Engineer: The target is competence protein ComFB from Paenibacillaceae: MISSRDLSILNVMEPIVSHLFEDNYVKTGALKCACDKCQLDIILLTLNHLTPHYTSSQAGEAYIKAHYLEPQLQSDVLREITNAVKVIEEHPNH

The starting antibody Fv, with VH and VL each numbered sequentially, is: VH: QITLKESGPTLVKPTQTLTLTCTVSGFSLTSYAVNWIRQPPGKALEWLGVIFASGMTQYNAAFMSRLTITKDNSKNQVVLTMNNMDPVDTATYYCARGETPLLFTPLAYWGQGTLVTVSS VL: DIQMTQSPSSLSASVGDRVTITCKASQDIEDYLAWYQQKPGKAPKLLIYDASSRATGVPDRFSGSGYGTDFTFTISSLQPEDIATYFCQQYLNLRSTFGQGTKLEIK

In silico complex, binder last:
């Protein structure tokens, strides 16, 4: 028997990407267009180029987030974000 | 006009700590990363590290045990601190900025460099 | 870390010659590659970025090509003022690396 709580699934890359994107692109003024549509498209394109990391617990979430503090893993995520920014800025959907 | 200028001591004794300051003008440290690069006399460029607009840092693995990069956004200053200097650390030290605010950018703007000699 | 290997280490050529320098990455760096010119006593100057794009104000005789691991820098007709050391740099990772350099001299 699975409780409704046990069916809660999170791809931990979603909060990781969102946090790095906010801190390094949105807050720094690095984007040519910072509208909600462009930001969403960037996040979606980024997530589709990363291996997902699913969990159903706060402990699993914390473990995966701590793992992604490793410099090479952060660089990999930020590179995918930068690639997505370049794509969306060349062909915006607005 | 975008400028970067390195300043600090030109002579350091072995084991001492080197502190270099990069003073920037024409752009904001809240928007652009600043890199440190060195070049021993007659040798290749050696990337040391970067401090990003967010304050995040990355260091060359060979130097991360003794290298620290900090900044003061309001003073337009980026500071390189390197502990336990050795004669092999004799080099010209440069600070440099990327072309755009994006991460993963080539280094379009360079300081003139400062020669640091490590000898007794 | 990604290693960058340049060839040749030094080169002599005559004014008007076509000069080619290569740079090889230890892993796929896409087009995250720049070429720099450094004259004695001066800071490096960015010539080419994203493997093939010329920086502002860079003469047409300078060009770059490549994708992945193998990159080429070309001076189509060497001029006397092109005496310098040339470096490649990868910026695919936040921890960037430079090639060892190619010293170019005029015969």
């Amino acid at each position: 028997m699975i409780s409704s709580r046990d069916l809660s699934i999170l791809n931990v890359m979603e909060p990781i990407v969102s946090h790095l994107f906010e801190d390094n692109y949105v807050k720094t003024g690095a984007l040519k267009c910072a509208c909600d549509k462009c930001q969403l498209d960037i996040i979606l394109l980024t997530l589709n180029h990363l291996t997902p990391h699913y969990t159903s617990s706060q402990a699993g979430e914390a473990y995966i987030k701590a793992h992604y503090l490793e410099p090479q893993l952060q660089s990999d995520v930020l590179r995918e974000i930068t690639n997505a920014v370049k794509v969306i800025e060349e062909h915006p959907n607005h | 006009q975008i400028t970067l200028k390195e300043s600090g001591p030109t002579l350091v004794k072995p084991t001492q700590t080197l502190t270099l300051t990069c003073t920037v003008s024409g752009f904001s440290l809240t928007s652009y990363a600043v890199n440190w690069i060195r070049q021993p006399p007659g040798k290749a460029l050696e990337w040391l590290g970067v401090i990003f607009a967010s304050g995040m840092t990355q260091y060359n693995a060979a130097f991360m045990s003794r290298l620290t990069i900090t900044k003061d956004n309001s003073k337009n200053q980026v500071v390189l601190t390197m502990n336990n200097m050795d004669p092999v650390d004799t080099a010209t030290y440069y600070c440099a900025r990327g072309e755009t605010p994006l991460l993963f950018t080539p280094l379009a703007y360079w300081g003139q460099g400062t020669l640091v000699t490590v000898s007794s | 870390d990604i290693q960058m290997t340049q060839s040749p280490s030094s080169l002599s050529a005559s004014v008007g010659d076509r000069v080619t320098i290569t740079c090889k990455a230890s892993q796929d760096i896409e087009d995250y590659l720049a070429w720099y010119q450094q004259k004695p006593g001066k800071a490096p100057k960015l010539l080419i970025y994203d493997a093939s794009s010329r920086a502002t104000g860079v003469p047409d005789r300078f060009s770059g090509s490549g994708y992945g691991t193998d990159f080429t820098f070309t001076i189509s007709s060497l001029q006397p003022e092109d005496i310098a050391t040339y470096f490649c740099q990868q910026y695919l990772n936040l921890r960037s690396t430079f090639g060892q350099g190619t010293k170019l001299e005029i015969k």

Analyst: All structures and binding changes here are computed predictions, unconfirmed by measurement.

Engineer: What does VH M56I, in CDR-H2, do?

Analyst: It is predicted to weaken binding, so methionine stays. VH M56 rests against target L78. Its flexible, unbranched chain may fit where a branched one cannot, but the mutant has no reliable modelled pose to confirm that.

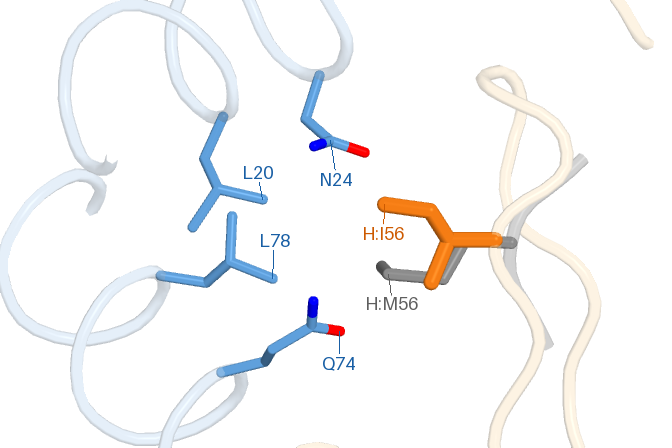
VH M56I near target L20, N24, Q74 and L78, with the old side chain gray, the new one orange and target residues blue. Only one of the repeated predictions is pictured each time, with dashes for its possible hydrogen bonds; the text goes by what most predictions agree on, which may be fewer bonds.

Engineer: How about VH L102V, in CDR-H3?

Analyst: Predicted binding is much weaker, and leucine is retained. VH L102 lies against target Y25. Valine is one carbon shorter and may fall short of that ring, though the mutant's placement is too uncertain to tell.

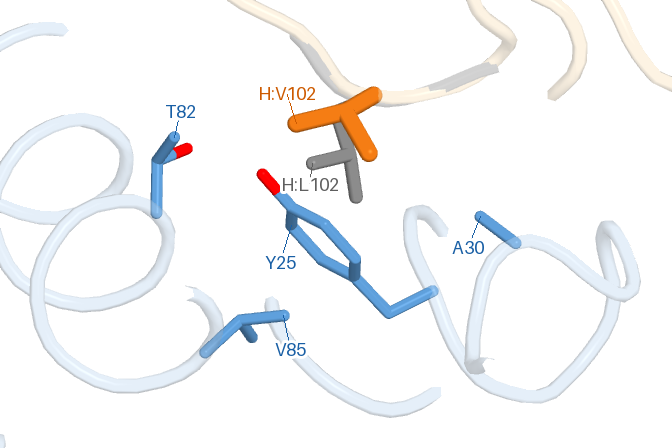
VH L102V with target Y25, A30, T82 and V85.

Engineer: What happens with VL L92Y, in CDR-L3?

Analyst: This mutant is a far better predicted binder and becomes the baseline. Leucine simply presses against target R79. Tyrosine keeps that contact and adds hydrogen bonds to R79 through both backbone and side chain, while VH F104 gains contact with target S75. A flat aromatic ring plausibly suits arginine's long chain and planar, charged tip.

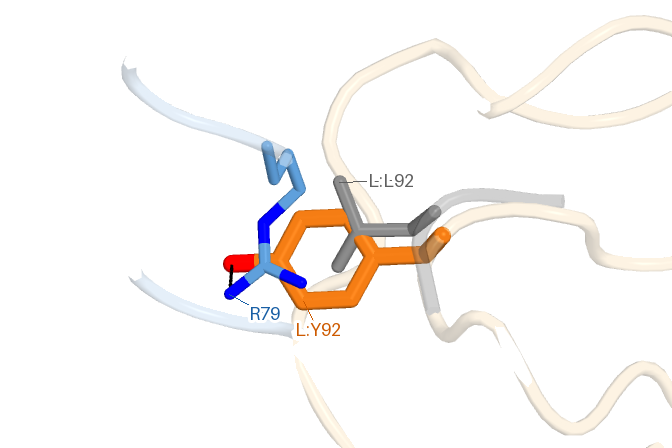
VL L92Y beside target R79.

Engineer: And VL L94D, in the same loop?

Analyst: The swap is predicted to weaken binding greatly, so it is dropped. Aspartate still touches target S75 but lacks leucine's backbone hydrogen bond to it. VH L102 and F104 lose target A30 and T82, respectively, and VL Y92 loses its side-chain bond to target R79. New contacts elsewhere with target T82 and N83 do not compensate. Partly burying a charge is a likely cost.

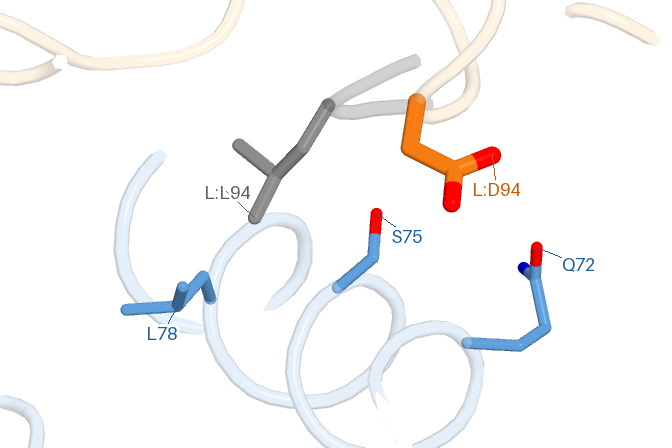
VL L94D with target Q72, S75 and L78.

Engineer: How does VL Y92V compare with the baseline?

Analyst: It is a poorer predicted binder, so tyrosine stays. Valine keeps the backbone bond and packing with target R79 but cannot hydrogen-bond through its side chain. Among other changes, VL N93 loses its bond to target Q72, and VH F104 leaves target S75. A small, branched residue probably offers the arginine too little surface.

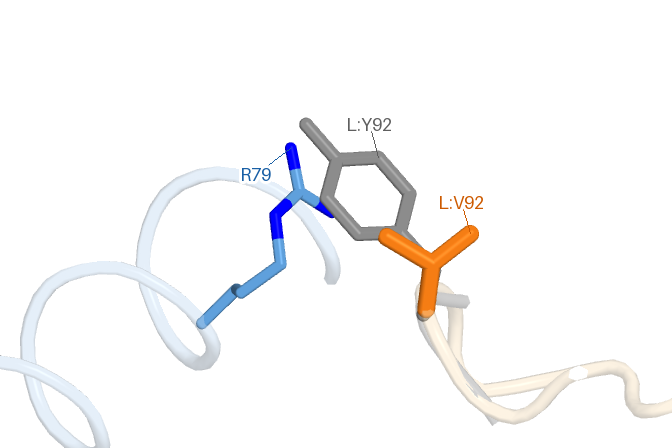
VL Y92V beside target R79.

Engineer: What about VH F104G, in CDR-H3?

Analyst: Predicted binding is weaker, and the baseline holds. Phenylalanine sits against target S75, L78, R79 and T82 along one helix face, whereas glycine makes no lasting contact. The antibody shifts, gaining contacts that include a salt bridge from VL D31 to target K86, but losing others at target N24, T28 and A30. This suggests the ring helps set the binding orientation.

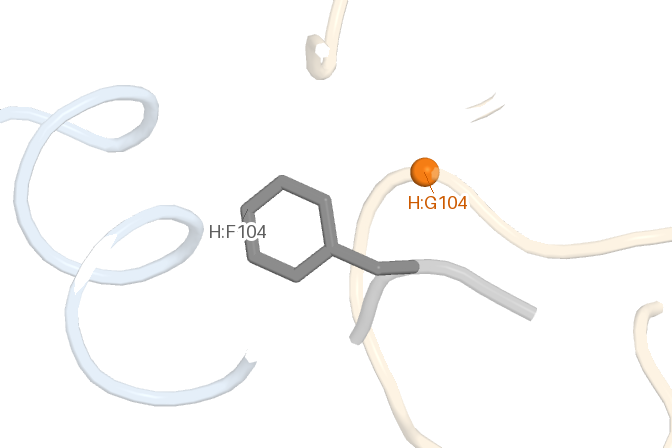
VH F104G, with the old binder overlaid on the new pose and no target residue near enough to draw.

Engineer: What comes of VH Q58F, in CDR-H2?

Analyst: It is predicted to strengthen binding and joins VL Y92 in the baseline. Glutamine only grazes target P71, while phenylalanine settles against both P71 and Q74. VH M56 also gains contact with target L20. The broad nonpolar face likely covers the proline ring better than a polar amide does.

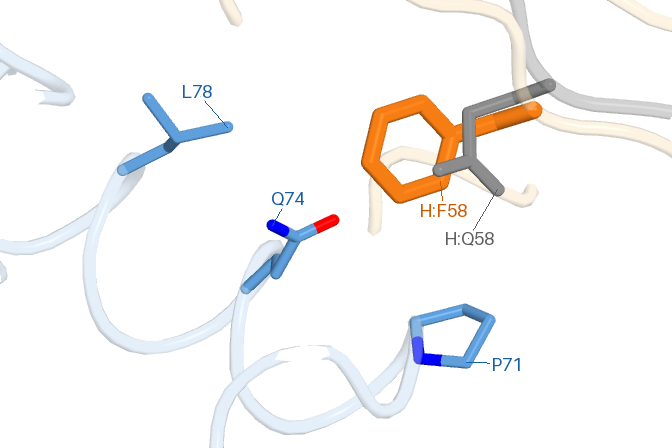
VH Q58F with target P71, Q74 and L78.

Engineer: And VH F58L at that position?

Analyst: That mutant is a poorer predicted binder, so phenylalanine remains. Leucine does not sustain the contacts with target P71 and Q74, and VH M56 loses target L20. Being hydrophobic seems insufficient here without the ring's reach and shape.

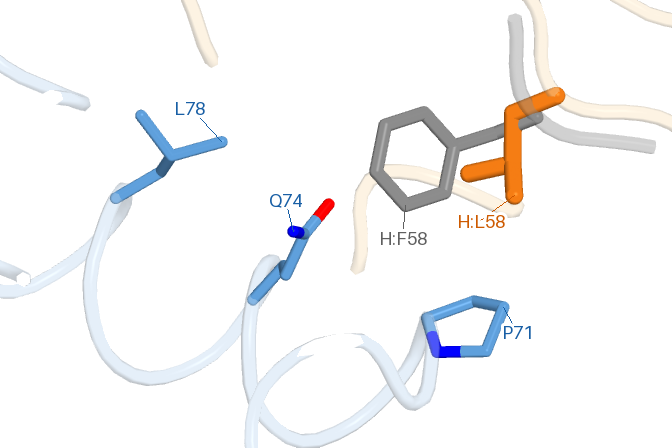
VH F58L with target P71, Q74 and L78.

Engineer: How does VH P101R fare in CDR-H3?

Analyst: Predicted binding is about the same, and proline is kept. Both residues touch target A30, and arginine also contacts target G29 and hydrogen-bonds to its backbone. The cost of replacing rigid proline with a long, flexible residue may offset those additions.

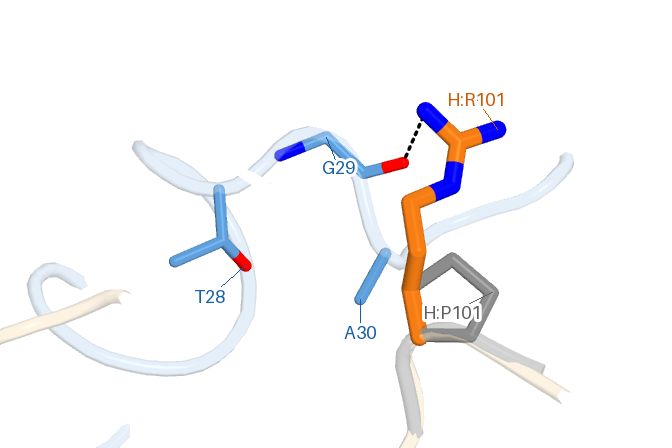
VH P101R with target T28, G29 and A30.

Engineer: What does VL Y92E do?

Analyst: It is predicted to weaken binding and is not adopted. Glutamate still lies against target R79 and forms a salt bridge with it, but the backbone hydrogen bond disappears. The charge pairing apparently does not repay the lost bond, the lost ring and the cost of stripping water from a carboxylate.

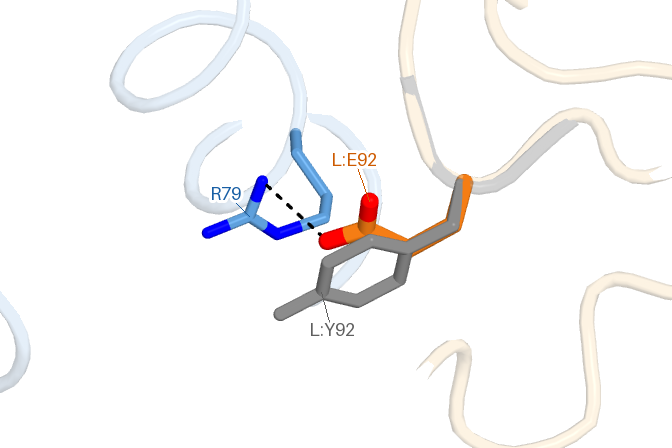
VL Y92E beside target R79.

Engineer: And VL Y92W?

Analyst: It is a comparable predicted binder, so tyrosine stays. In the current baseline, tyrosine holds target R79 through packing and a backbone bond, without the earlier side-chain bond. Tryptophan preserves both, and VL N93 gains a hydrogen bond to target S75. With leucine, valine and glutamate all trailing tyrosine, aromatic surface seems more important than the hydroxyl.

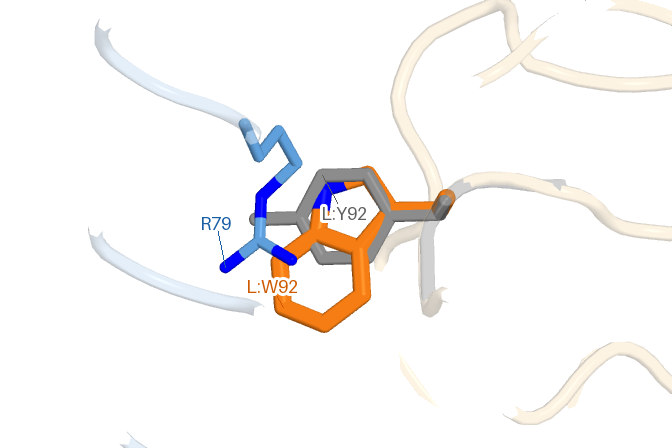
VL Y92W beside target R79.

Engineer: What about VH F52L, in CDR-H2?

Analyst: Predicted binding is much stronger, making this mutant the baseline. Both residues only brush target N24 and L78, so their own contacts do not explain the gain. Nearby, VH S54 now meets target D23, and VH M56 meets target Q74. The smaller side chain may let the loop settle more closely against the target.

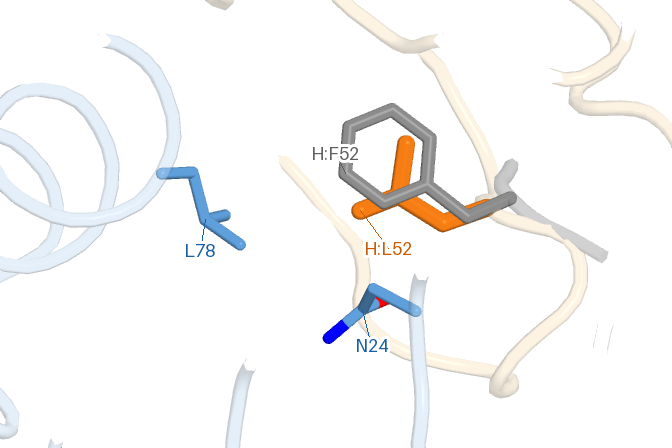
VH F52L with target N24 and L78.

Engineer: What is the effect of VH S31T, in CDR-H1?

Analyst: Predicted binding is essentially unchanged, and serine is retained. Either residue hydrogen-bonds to the backbone of target T28, consistent with their shared hydroxyl. VH M56 adds contact with target L78, and VH L103 with target N24 and Y25, without evident benefit.

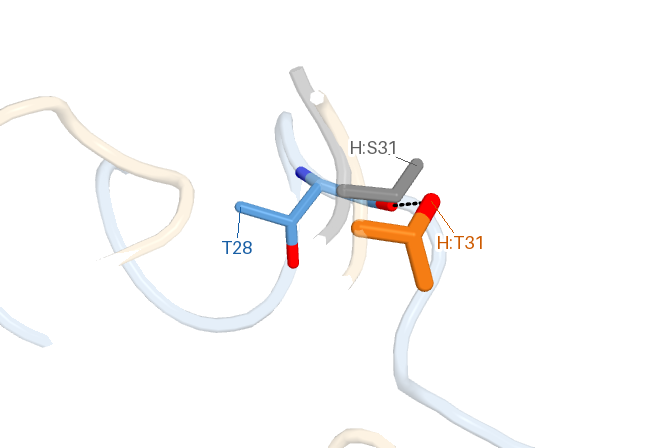
VH S31T beside target T28.

Engineer: How does VH F104W do?

Analyst: It is a far poorer predicted binder, so phenylalanine stays. Tryptophan touches the same target residues, S75, L78, R79 and T82, and VH F58 even gains contact with target L78. The contacts leave the drop unexplained, though the larger ring may fit this site only with strain.

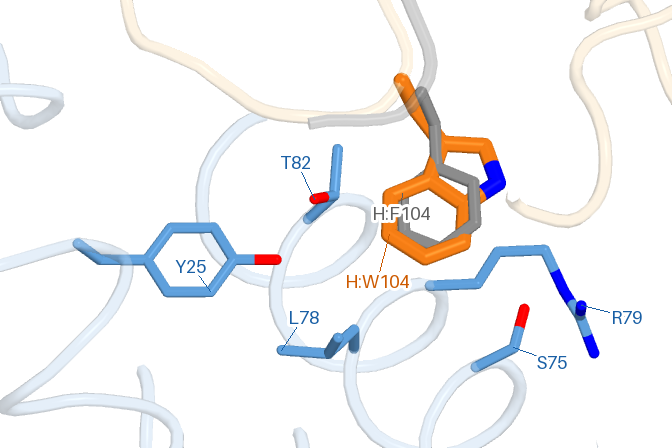
VH F104W with target Y25, S75, L78, R79 and T82.

Engineer: And VL D50Y, in CDR-L2?

Analyst: The swap leaves predicted binding about level and is not carried forward. Aspartate and tyrosine both merely skim target K86, although VH L103 gains a backbone bond to target T82. This position is probably too peripheral for either charge or ring to matter much.

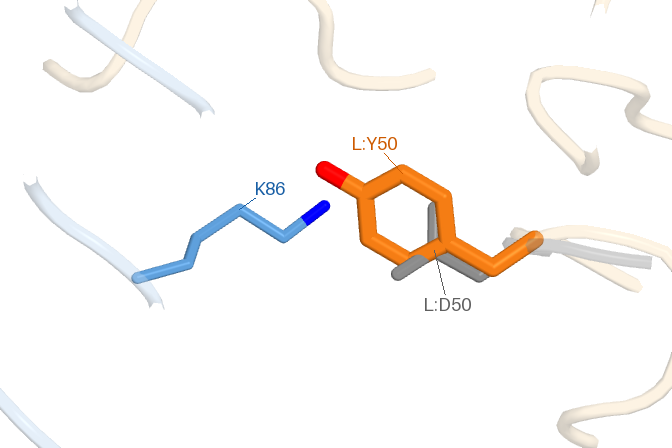
VL D50Y beside target K86.

Engineer: Which design ranks highest overall?

Analyst: The one combining VL L92Y, VH Q58F and VH F52L. It has a confidently modelled interface and much stronger predicted binding than the start. Its sequence is: VH: QITLKESGPTLVKPTQTLTLTCTVSGFSLTSYAVNWIRQPPGKALEWLGVILASGMTFYNAAFMSRLTITKDNSKNQVVLTMNNMDPVDTATYYCARGETPLLFTPLAYWGQGTLVTVSS VL: DIQMTQSPSSLSASVGDRVTITCKASQDIEDYLAWYQQKPGKAPKLLIYDASSRATGVPDRFSGSGYGTDFTFTISSLQPEDIATYFCQQYYNLRSTFGQGTKLEIK

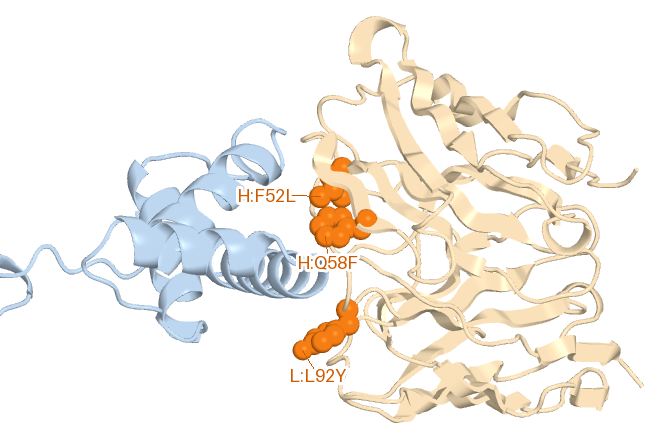
The whole final complex, with the target pale blue, the binder pale orange and side chains that differ from the start as orange spheres.

Engineer: What does this target want from a binder?

Analyst: The predictions favor well-fitted nonpolar side chains against its helices. In CDR-H3, VH L102 and L103 together cover target Y25, L78 and V85, while VH F104 spans target S75, L78, R79 and T82. Aromatic rings are also preferred at VH 58, where phenylalanine meets target P71 and Q74, and at VL 92, where tyrosine or tryptophan meets target R79. At VH 52, leucine does better than phenylalanine, possibly by making room for its neighbors.

Hydrogen bonds complete the modelled interface: VH S31 and S54 reach target T28 and N24, respectively, VL Y32 reaches target N83, VL N93 reaches target Q72 and R79, and the VL L94 backbone reaches target S75.

The predictions argue against isoleucine at VH 56, valine at VH 102, glycine or tryptophan at VH 104, losing the rings at VH 58 or VL 92, and acidic residues at VL 92 or 94. On this surface, they favor getting size and shape to fit over simply adding a hydrogen bond or salt bridge.